The target was a type II toxin-antitoxin system RelE/ParE family toxin from Bacteroidota.

Target sequence: MSLTVVFTEEATEILLYITNFIESGWGAKAASKFLKKAYKTIDLVAKNPYMFKASAIKTDIRVGSITKQTSFFYEIQENELIILFFWDNRQEPIFNG

Starting binder sequence: NKFLRRLKDIRLVIYEMTQLPAEELLLGFEVDDDDDDDDDYLKNMSPEEKVAFLRKKYKKMGRKFTKYLARQIKKHQ

A model of the two together, with the target as the first chain:
């Protein structure tokens, strides 16, 4: 039994940004491998949503790791796994403004 | 602003991760993906090495995310 995965607009944009950063630095193979790992990790969480500890301060948000540099934040609502944000320690997302 | 509120909540979660005792930091943290080419980067680490790595990761994340949040708040003023 697996939760339905839903990406926020921000999460979608940041995932693309990180993927493009990886492609620019290490090529298309590395970017593809990163994306496969991201979706595989999210799928594992959708099947076991409580595998990462919930925040005691904000009990609805959890954090997981995709790679040693990239993390993601999610919450569980009813039958949905909502992917809120991604963060890569190597580069901040570009500000549009 | 819903986006800014979400970022503020995420910052609190990152801060909490920097404060967890070793047992809690390891508990439920599992990247169990056998099909990694390169390996799961944590599988070859002792528990002590995993804790040290995760503390460094979240401490760095906390510093960088706080700066990012400050810029986002200023941009949306």
């Amino acid at each position: 039994m697996s939760l339905t995965v839903v990406f926020t607009e921000e999460a979608t944009e940041i995932l693309l940004y990180i993927t493009n950063f990886i492609e620019s630095g290490w090529g298309a193979k590395a970017a593809s491998k990163f994306l496969k790992k991201a979706y595989k990790t999210i799928d594992l969480v959708a099947k076991n949503p409580y595998m990462f500890k919930a925040s005691a301060i904000k009990t609805d948000i959890r954090v997981g790791s995709i790679t040693k540099q990239t993390s993601f934040f999610y919450e569980i609502q009813e039958n949905e796994l909502i992917i809120l944000f991604f963060w890569d320690n190597r580069q901040e997302p570009i500000f549009n403004g | 602003n819903k986006f800014l509120r979400r970022l503020k909540d995420i910052r609190l979660v990152i801060y909490e991760m920097t404060q967890l005792p070793a047992e809690e930091l390891l508990l439920g943290f599992e990247v169990d993906d056998d099909d990694d080419d390169d390996d799961d980067y944590l599988k070859n680490m002792s528990p002590e090495e995993k804790v040290a790595f995760l503390r460094k990761k979240y401490k760095k994340m906390g510093r960088k995310f706080t700066k990012y949040l400050a810029r986002q708040i200023k941009k949306h003023q």

All structures and outcomes described here were computed, not measured in experiments.

## Variant 1: Phe29Tyr

Phe29, in the binder's second helix, only grazed target Phe52 and Ser65. Replacing it with tyrosine left predicted binding about the same, so the starting design remained the running best. Tyr29 rested more fully against Ser65, and binder Leu12 reached target Lys58, but these contacts apparently added little.

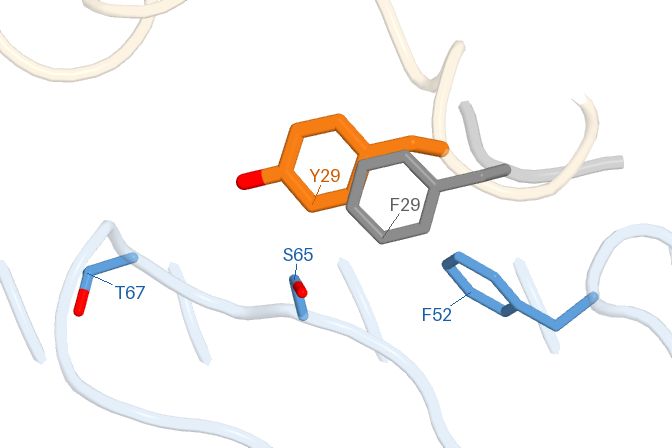
Phe29Tyr near target Phe52, Ser65 and Thr67, with the old side chain gray, the new one orange and target residues blue. In every panel, a dashed line is a polar contact in that particular model; the discussion ignores those that don't recur across predictions.

## Variant 2: Phe65Val

In the binder's third helix, Phe65 lay against target Phe85 and Trp87. The valine variant scored below the running best and was dropped. Val65 reached only Trp87, and binder Phe3 and Tyr68 also lost contact with Phe85. A short, branched side chain probably covered this aromatic surface less well than a phenyl ring.

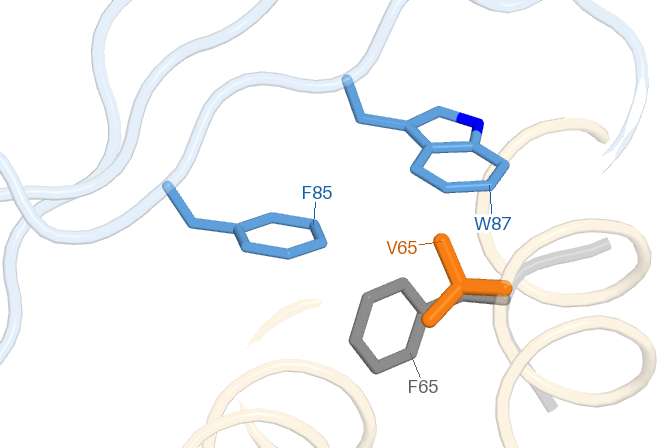
Phe65Val beside target Phe85 and Trp87.

## Variant 3: Asp37Glu

Asp37, in the binder's acidic loop, formed a salt bridge with target Lys33. Lengthening it to glutamate was predicted to improve binding, and this variant became the running best.

Glu37 lay against target Trp26 and paired with Arg90. The pose shifted, and in the binder's first helix Arg6 gained contact with target Ile61 and a salt bridge to Glu75, while binder Asp9 hydrogen-bonded to target Thr59. The extra methylene probably let the same charge reach a new partner, although the benefit may also have come from the wider rearrangement.

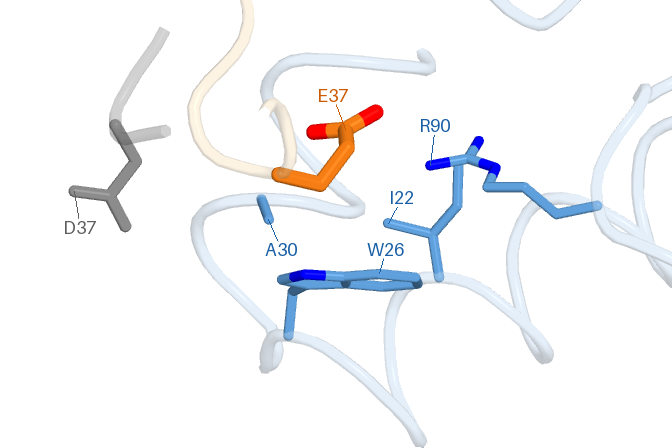
Asp37Glu near target Trp26 and Arg90, with the old binder laid onto the new pose.

## Variant 4: Asp9Ala, Gly28Ile, Met45Leu, Lys64Arg

Binder Asp9 contacted target Thr59 and Ile61, while Gly28 and Met45 hardly met the target. Binder Lys64 lay along target Trp87 and Phe95 and paired with Glu92. Together, the four edits were predicted to impair binding, and none was kept.

In a shifted pose, Arg64 retained the salt bridge and bonded to the backbone of target Asn89 and Gln91. Ala9 lost the hydrogen bond to Thr59, and Ile28 and Leu45 found no stable partners. No single edit could be blamed.

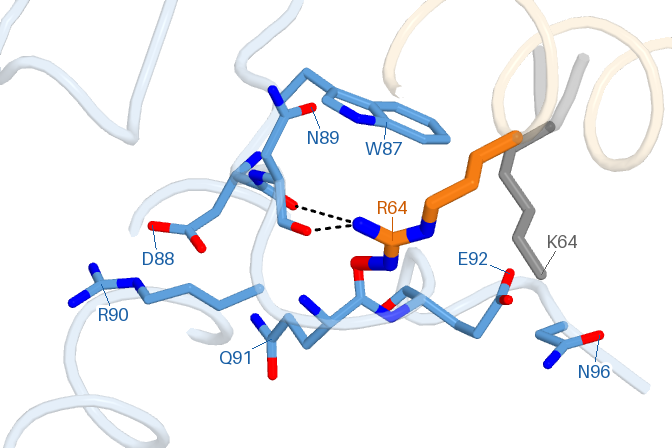
Lys64Arg among target Trp87, Asn89, Gln91 and Glu92.

## Variant 5: Glu16Ile, Val31Met, Lys60Asn, Met61Trp

Binder Glu16 hydrogen-bonded to target Ser55 and the Ala56 backbone, and binder Lys60 to the target's Asn89 backbone. Met61 rested on target Phe73 and Trp87, while Val31 had no lasting contact. The variant scored far below the running best and was discarded. It could not be placed reliably on the target. Lost hydrogen bonds at position 16 or crowding by Trp61 were plausible causes.

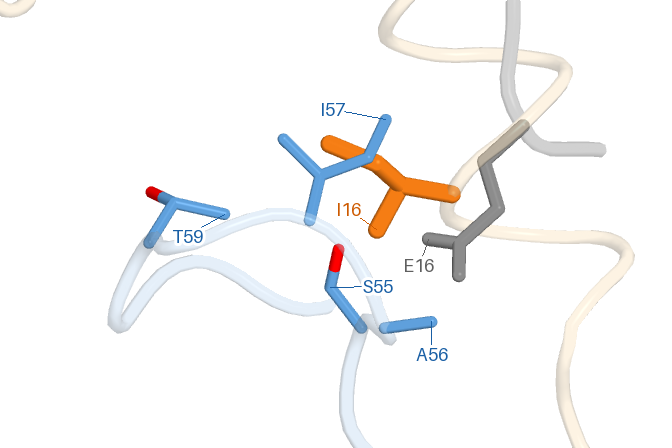
Glu16Ile near target Ser55, Ala56 and Ile57, with the variant laid onto the earlier pose.

## Variant 6: Phe3Tyr, Asp9Glu, Glu24Gln, Arg71Lys

Binder Phe3 touched target Glu10, Asp9 bonded to target Thr59, Glu24 paired with target Lys53, and Arg71 bonded to the target's Phe95 backbone. These edits were predicted to impair binding and were set aside.

Each new residue kept that neighbor, but Gln24 could not form the salt bridge and Lys71 made no backbone hydrogen bond. Binder Arg6 also parted from target Glu75. Several modest polar losses may have added up, even though every edit was chemically conservative.

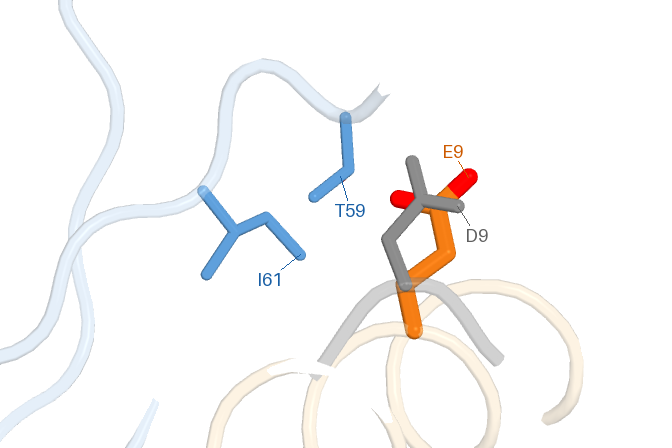
Asp9Glu beside target Thr59 and Ile61.

## Variant 7: Asp36Ala, Phe65Val, Lys67Arg, Arg71Ser

Binder Asp36 paired with target Lys33, Phe65 sat on target Phe85, and Arg71 bonded to the target's Phe95 backbone. Binder Lys67 had no regular partner. This combination was predicted to impair binding severely and was not kept. No dependable pose emerged. Phe65Val had been unfavorable alone and likely contributed, perhaps compounded by the removal of polar contacts at positions 36 and 71.

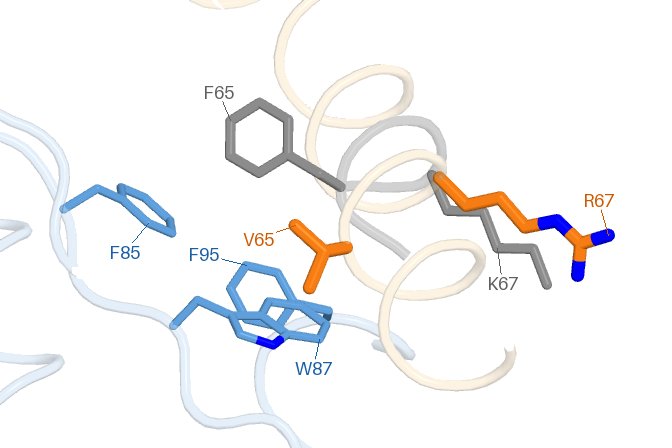
Phe65Val and Lys67Arg near target Phe85, Trp87 and Phe95, with the variant laid onto the earlier pose.

## Variant 8: Gly28Leu, Asp38Tyr, Met45Phe, Lys64Asn

Binder Asp38 and Lys64 formed salt bridges with target Lys68 and Glu92, respectively, whereas Gly28 and Met45 only brushed the target. The variant scored below the running best, which stayed in place.

Tyr38 lay against target Gln69, Asn64 kept only target Trp87, and Leu28 and Phe45 made no lasting contact. Both edited salt bridges disappeared, as did the one from binder Arg6 to target Glu75. New charge pairs elsewhere apparently did not compensate.

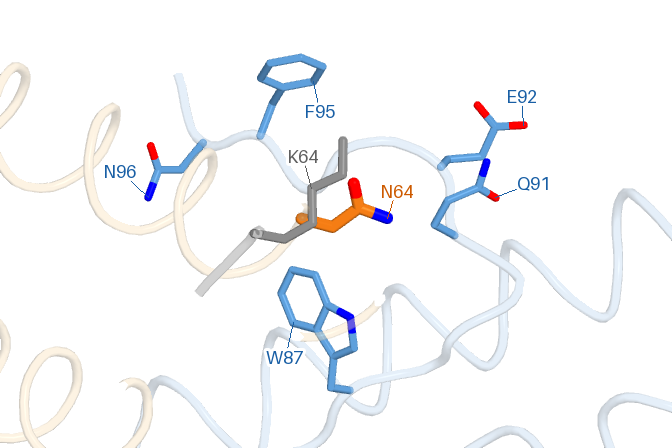
Lys64Asn near target Trp87, Glu92 and Phe95.

## Variant 9: Phe29Tyr

This edit was now made in the design carrying Glu37, where binder Phe29 leaned on target Lys68. Here it was predicted to impair binding and was dropped. Tyr29 again met target Ser65, the pose shifted, and binder Arg6 and Asp9 lost their bonds to target Glu75 and Thr59. An edit that had been neutral earlier may have become costly by disturbing contacts acquired since.

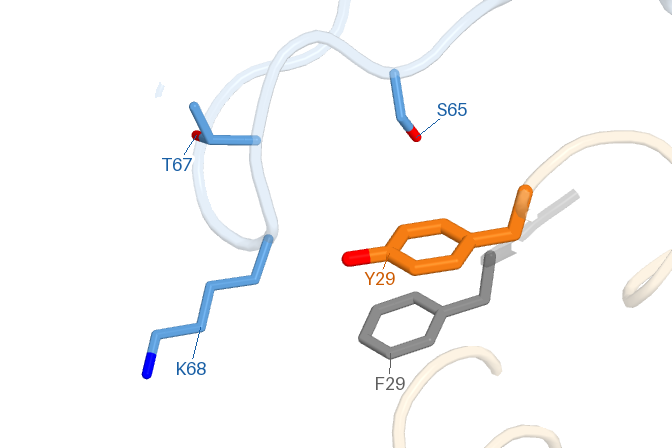
Phe29Tyr near target Ser65, Thr67 and Lys68.

## Variant 10: Asp32Val

Asp32, in the binder's loop, made only glancing contact with target Lys37, Ser65, Thr67 and Lys68. With valine there, the design scored below the running best and was not adopted. Val32 settled against target Phe52 and Ser65 in a shifted pose, and binder Asp9 left target Thr59 and Ile61 for Lys58. The local packing gain may have come at the expense of the overall fit.

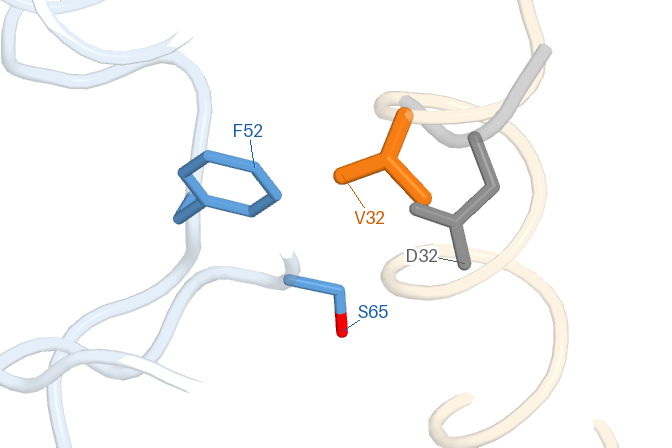
Asp32Val near target Phe52 and Ser65, with the old binder laid onto the new pose.

## Variant 11: Arg6Gln

Binder Arg6 lay across target Ile61 and Leu84 and paired with Glu75. Glutamine was predicted to impair binding, so arginine stayed. Gln6 kept only Leu84, and the pose shifted. Arginine probably suited this site because its long stem could cover hydrophobic residues while its charged tip reached the acid, a combination the shorter, neutral glutamine could not offer.

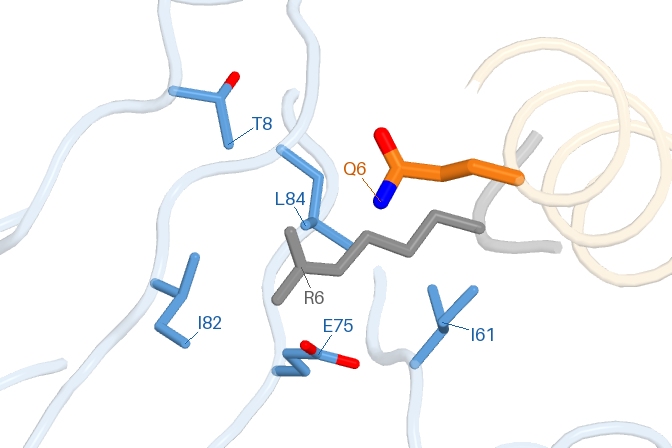
Arg6Gln among target Ile61, Glu75 and Leu84.

## Variant 12: Arg6Met, Glu24Asp, Phe65Tyr, Arg71Lys

Binder Arg6 and Glu24 paired with target Glu75 and Lys53, while binder Phe65 and Arg71 contacted target Phe85 and Phe95. Scoring far below the running best, this variant was discarded.

In the altered pose, Asp24 preserved its salt bridge and Tyr65 covered target Phe85 and Trp87. Met6, however, touched only target Leu84, and Lys71 lost the Phe95 backbone bond. The missing charge at position 6 likely mattered, as with glutamine, though its share could not be separated.

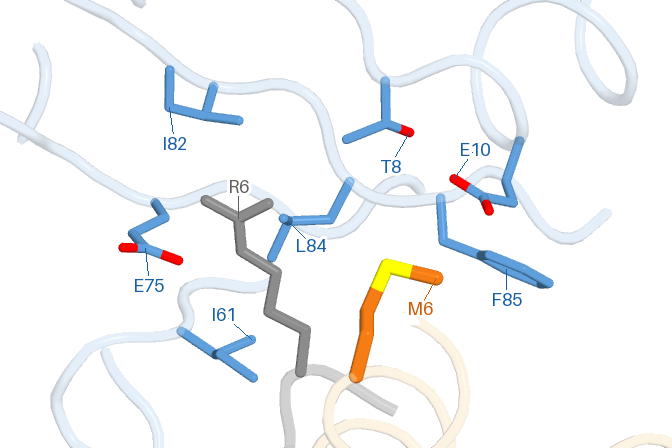
Arg6Met near target Ile61, Glu75 and Leu84.

## Variant 13: Arg6Lys, Met17Phe, Phe29Gln, Phe65Ile

Binder Arg6 paired with target Glu75, and binder Met17, Phe29 and Phe65 rested on target Val63, Lys68 and Phe85, respectively. The edits were predicted to impair binding greatly, and none went forward.

Lys6 kept the salt bridge, Phe17 added target Lys53 and Ser55, and Gln29 hydrogen-bonded to target Ser65 and the Val63 backbone. Ile65, like valine before it, touched target Trp87 but missed Phe85. That loss may have contributed, but the contacts did not explain so large a decline.

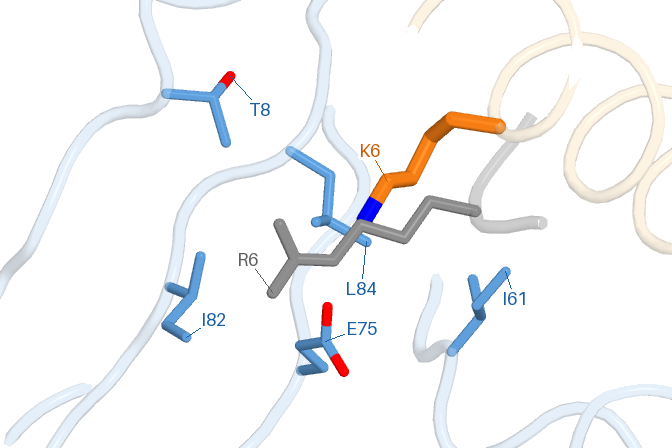
Arg6Lys beside target Ile61, Glu75 and Leu84.

## Variant 14: Ile14Trp

Ile14, in the binder's first helix, sat against target Phe73. The tryptophan variant scored far below the running best and was rejected. With no trustworthy pose, its contacts could not be read. The likeliest explanation was steric: tryptophan is also hydrophobic, but its large, rigid ring may not have fitted the space that isoleucine occupied.

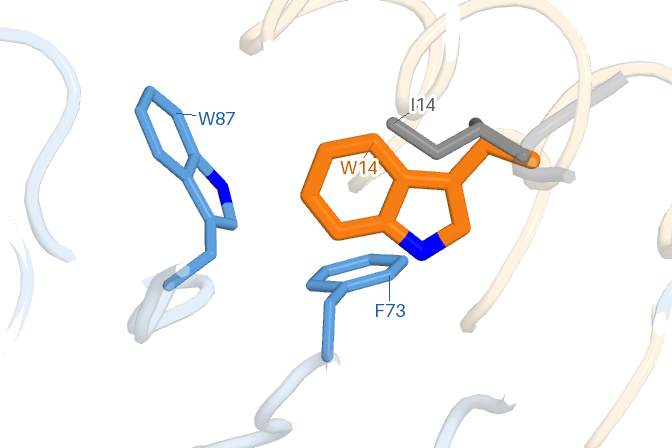
Ile14Trp near target Phe73 and Trp87.

## Variant 15: Met17Phe, Asp32Asn, Asp36Glu, Phe65Pro

Binder Met17 and Phe65 touched target Val63 and Phe85. In the binder's loop, Asp36 paired with target Lys33 and Asp32 only skimmed the surface. The set was predicted to impair binding sharply and was dropped. Its placement on the target was uncertain. Pro65 was the main suspect, since proline removes the aromatic ring and tends to disrupt helices, but it was never tested alone.

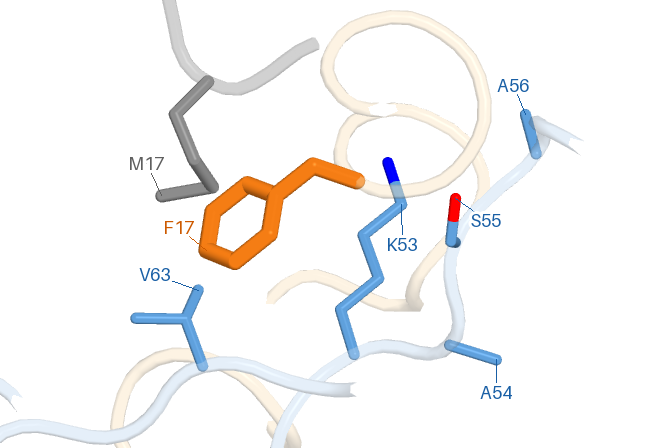
Met17Phe near target Lys53, Ser55 and Val63, with the variant laid onto the earlier pose.

## Variant 16: Asp9Gly, Asp32Val, Asp38Phe, Leu54Gln

Binder Asp9 contacted target Thr59 and Ile61, and binder Asp38 paired with target Lys68. Asp32 touched the target only lightly, and Leu54 had no consistent contact. This variant scored above the running best and replaced it, carrying all four edits forward.

Phe38 nestled against target Trp26, Ala30 and Arg90, while Val32 lay on target Thr67 and Lys68 and bonded to Lys68 through its backbone. Binder Phe29, Asp39 and Tyr41 gained polar contacts with target Lys68, Arg90 and Gln69, respectively. Gly9 gave up the Thr59 bond, and Gln54 still had no partner.

A better-seated loop probably outweighed the losses. Asp32Val had been unfavorable alone, when it touched a different patch, so its effect may have depended on the accompanying edits.

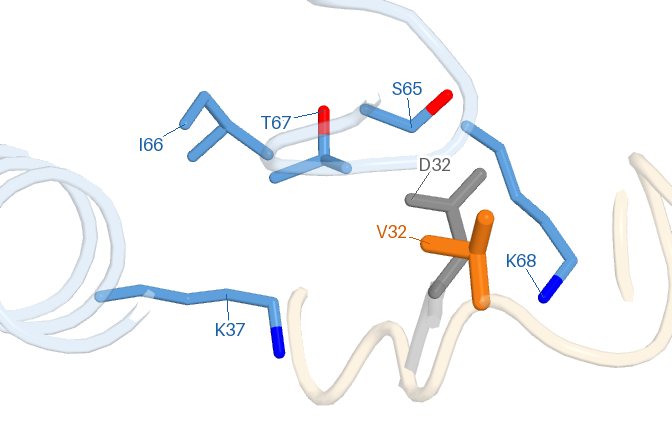
Asp32Val near target Lys37, Thr67 and Lys68.

## Variant 17: Met61Gln

Met61, in the binder's third helix, contacted target Phe73 and Trp87. Glutamine was predicted to impair binding severely relative to the new running best, and methionine was retained. No reliable pose was found. Because the two side chains are similar in size, polarity was the likely problem: an amide buried against aromatic rings gives up water without gaining good hydrogen-bond partners.

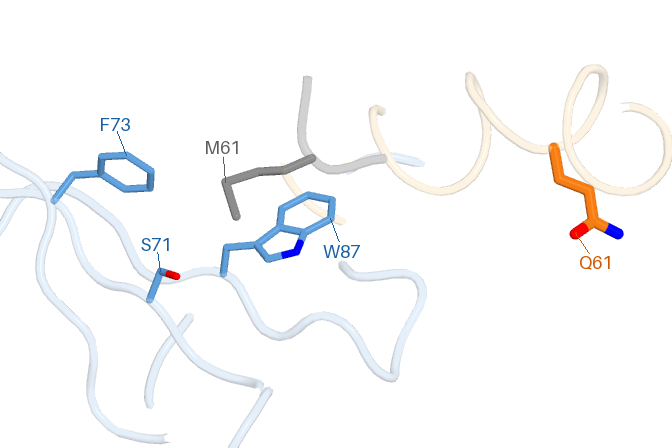
Met61Gln near target Ser71, Phe73 and Trp87, with the variant laid onto the earlier pose.

## Variant 18: Phe38Asp

This edit restored aspartate where binder Phe38 lay against target Trp26, Ala30 and Arg90. The result scored far below the running best, so Phe38 stayed. The variant had no well-defined pose, but the single reversal showed that the prediction depended heavily on Phe38 in this design. Its ring probably anchored the loop on a largely nonpolar patch that aspartate could not cover.

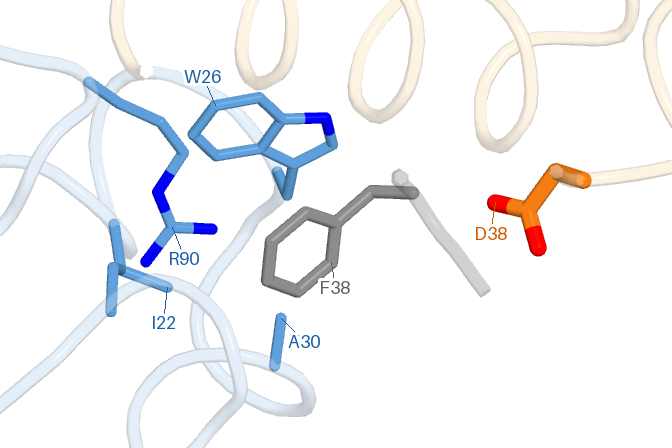
Phe38Asp near target Trp26, Ala30 and Arg90, with the variant laid onto the earlier pose.

## Variant 19: Ala22Asp

Ala22, in the binder's second helix, had no persistent contact with the target. The aspartate variant scored about level with the running best, which was kept unchanged. Asp22 found no target partner either, which probably explained why the added charge mattered so little.

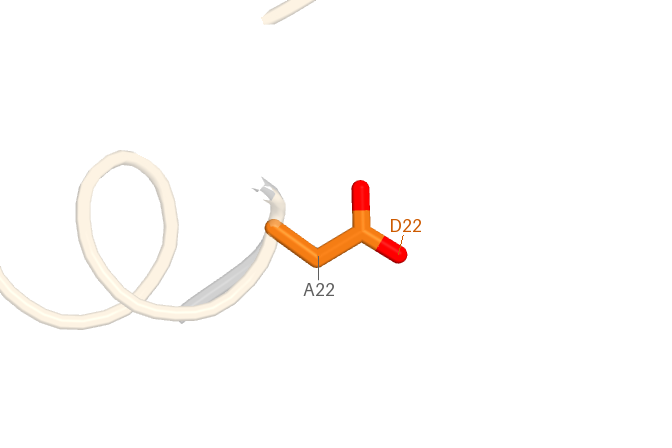
Ala22Asp, with no target residue close enough to be drawn.

## What the target wants from a binder

The best design overall was variant 16, which scored far above the start and had a confidently predicted interface. It carried Asp9Gly, Asp32Val, Asp37Glu, Asp38Phe and Leu54Gln.

Final binder sequence: NKFLRRLKGIRLVIYEMTQLPAEELLLGFEVVDDDDEFDDYLKNMSPEEKVAFQRKKYKKMGRKFTKYLARQIKKHQ

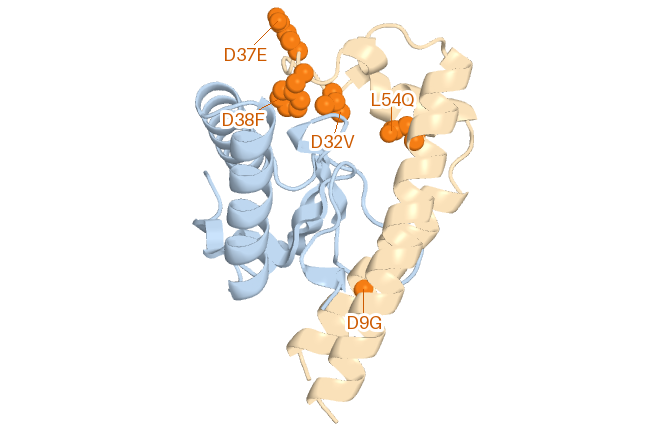
The final complex, with the target pale blue, the binder pale orange and side chains that differ from the start as orange spheres.

The predictions favored a close-fitting hydrophobic face over target Ile61, Val63, Phe73, Phe85 and Trp87, supplied by binder Ile10, Val13, Ile14, Met17, Met61, Phe65 and Tyr68. Single edits supported a compact nonpolar side chain at position 14, a flexible nonpolar one at 61 and an aromatic ring at 65.

Around that face, they favored a long, positive side chain at binder position 6 to reach target Glu75. The best design also kept binder Glu16 bonded to target Ser55 and Ala56, and binder Lys64 paired with target Glu92, though neither was tested alone. In the binder's loop, the predictions preferred glutamate over aspartate at 37 and phenylalanine at 38, the latter against target Trp26, Ala30 and Arg90.

The predictions argued against a bulky ring at binder position 14, a polar amide at 61, a small branched residue at 65, loss of charge at 6 and a return to aspartate at 38. They also cautioned against judging an edit by its local contacts alone, since gains at positions 29 and 32 could coincide with a shifted pose and weaker predicted binding.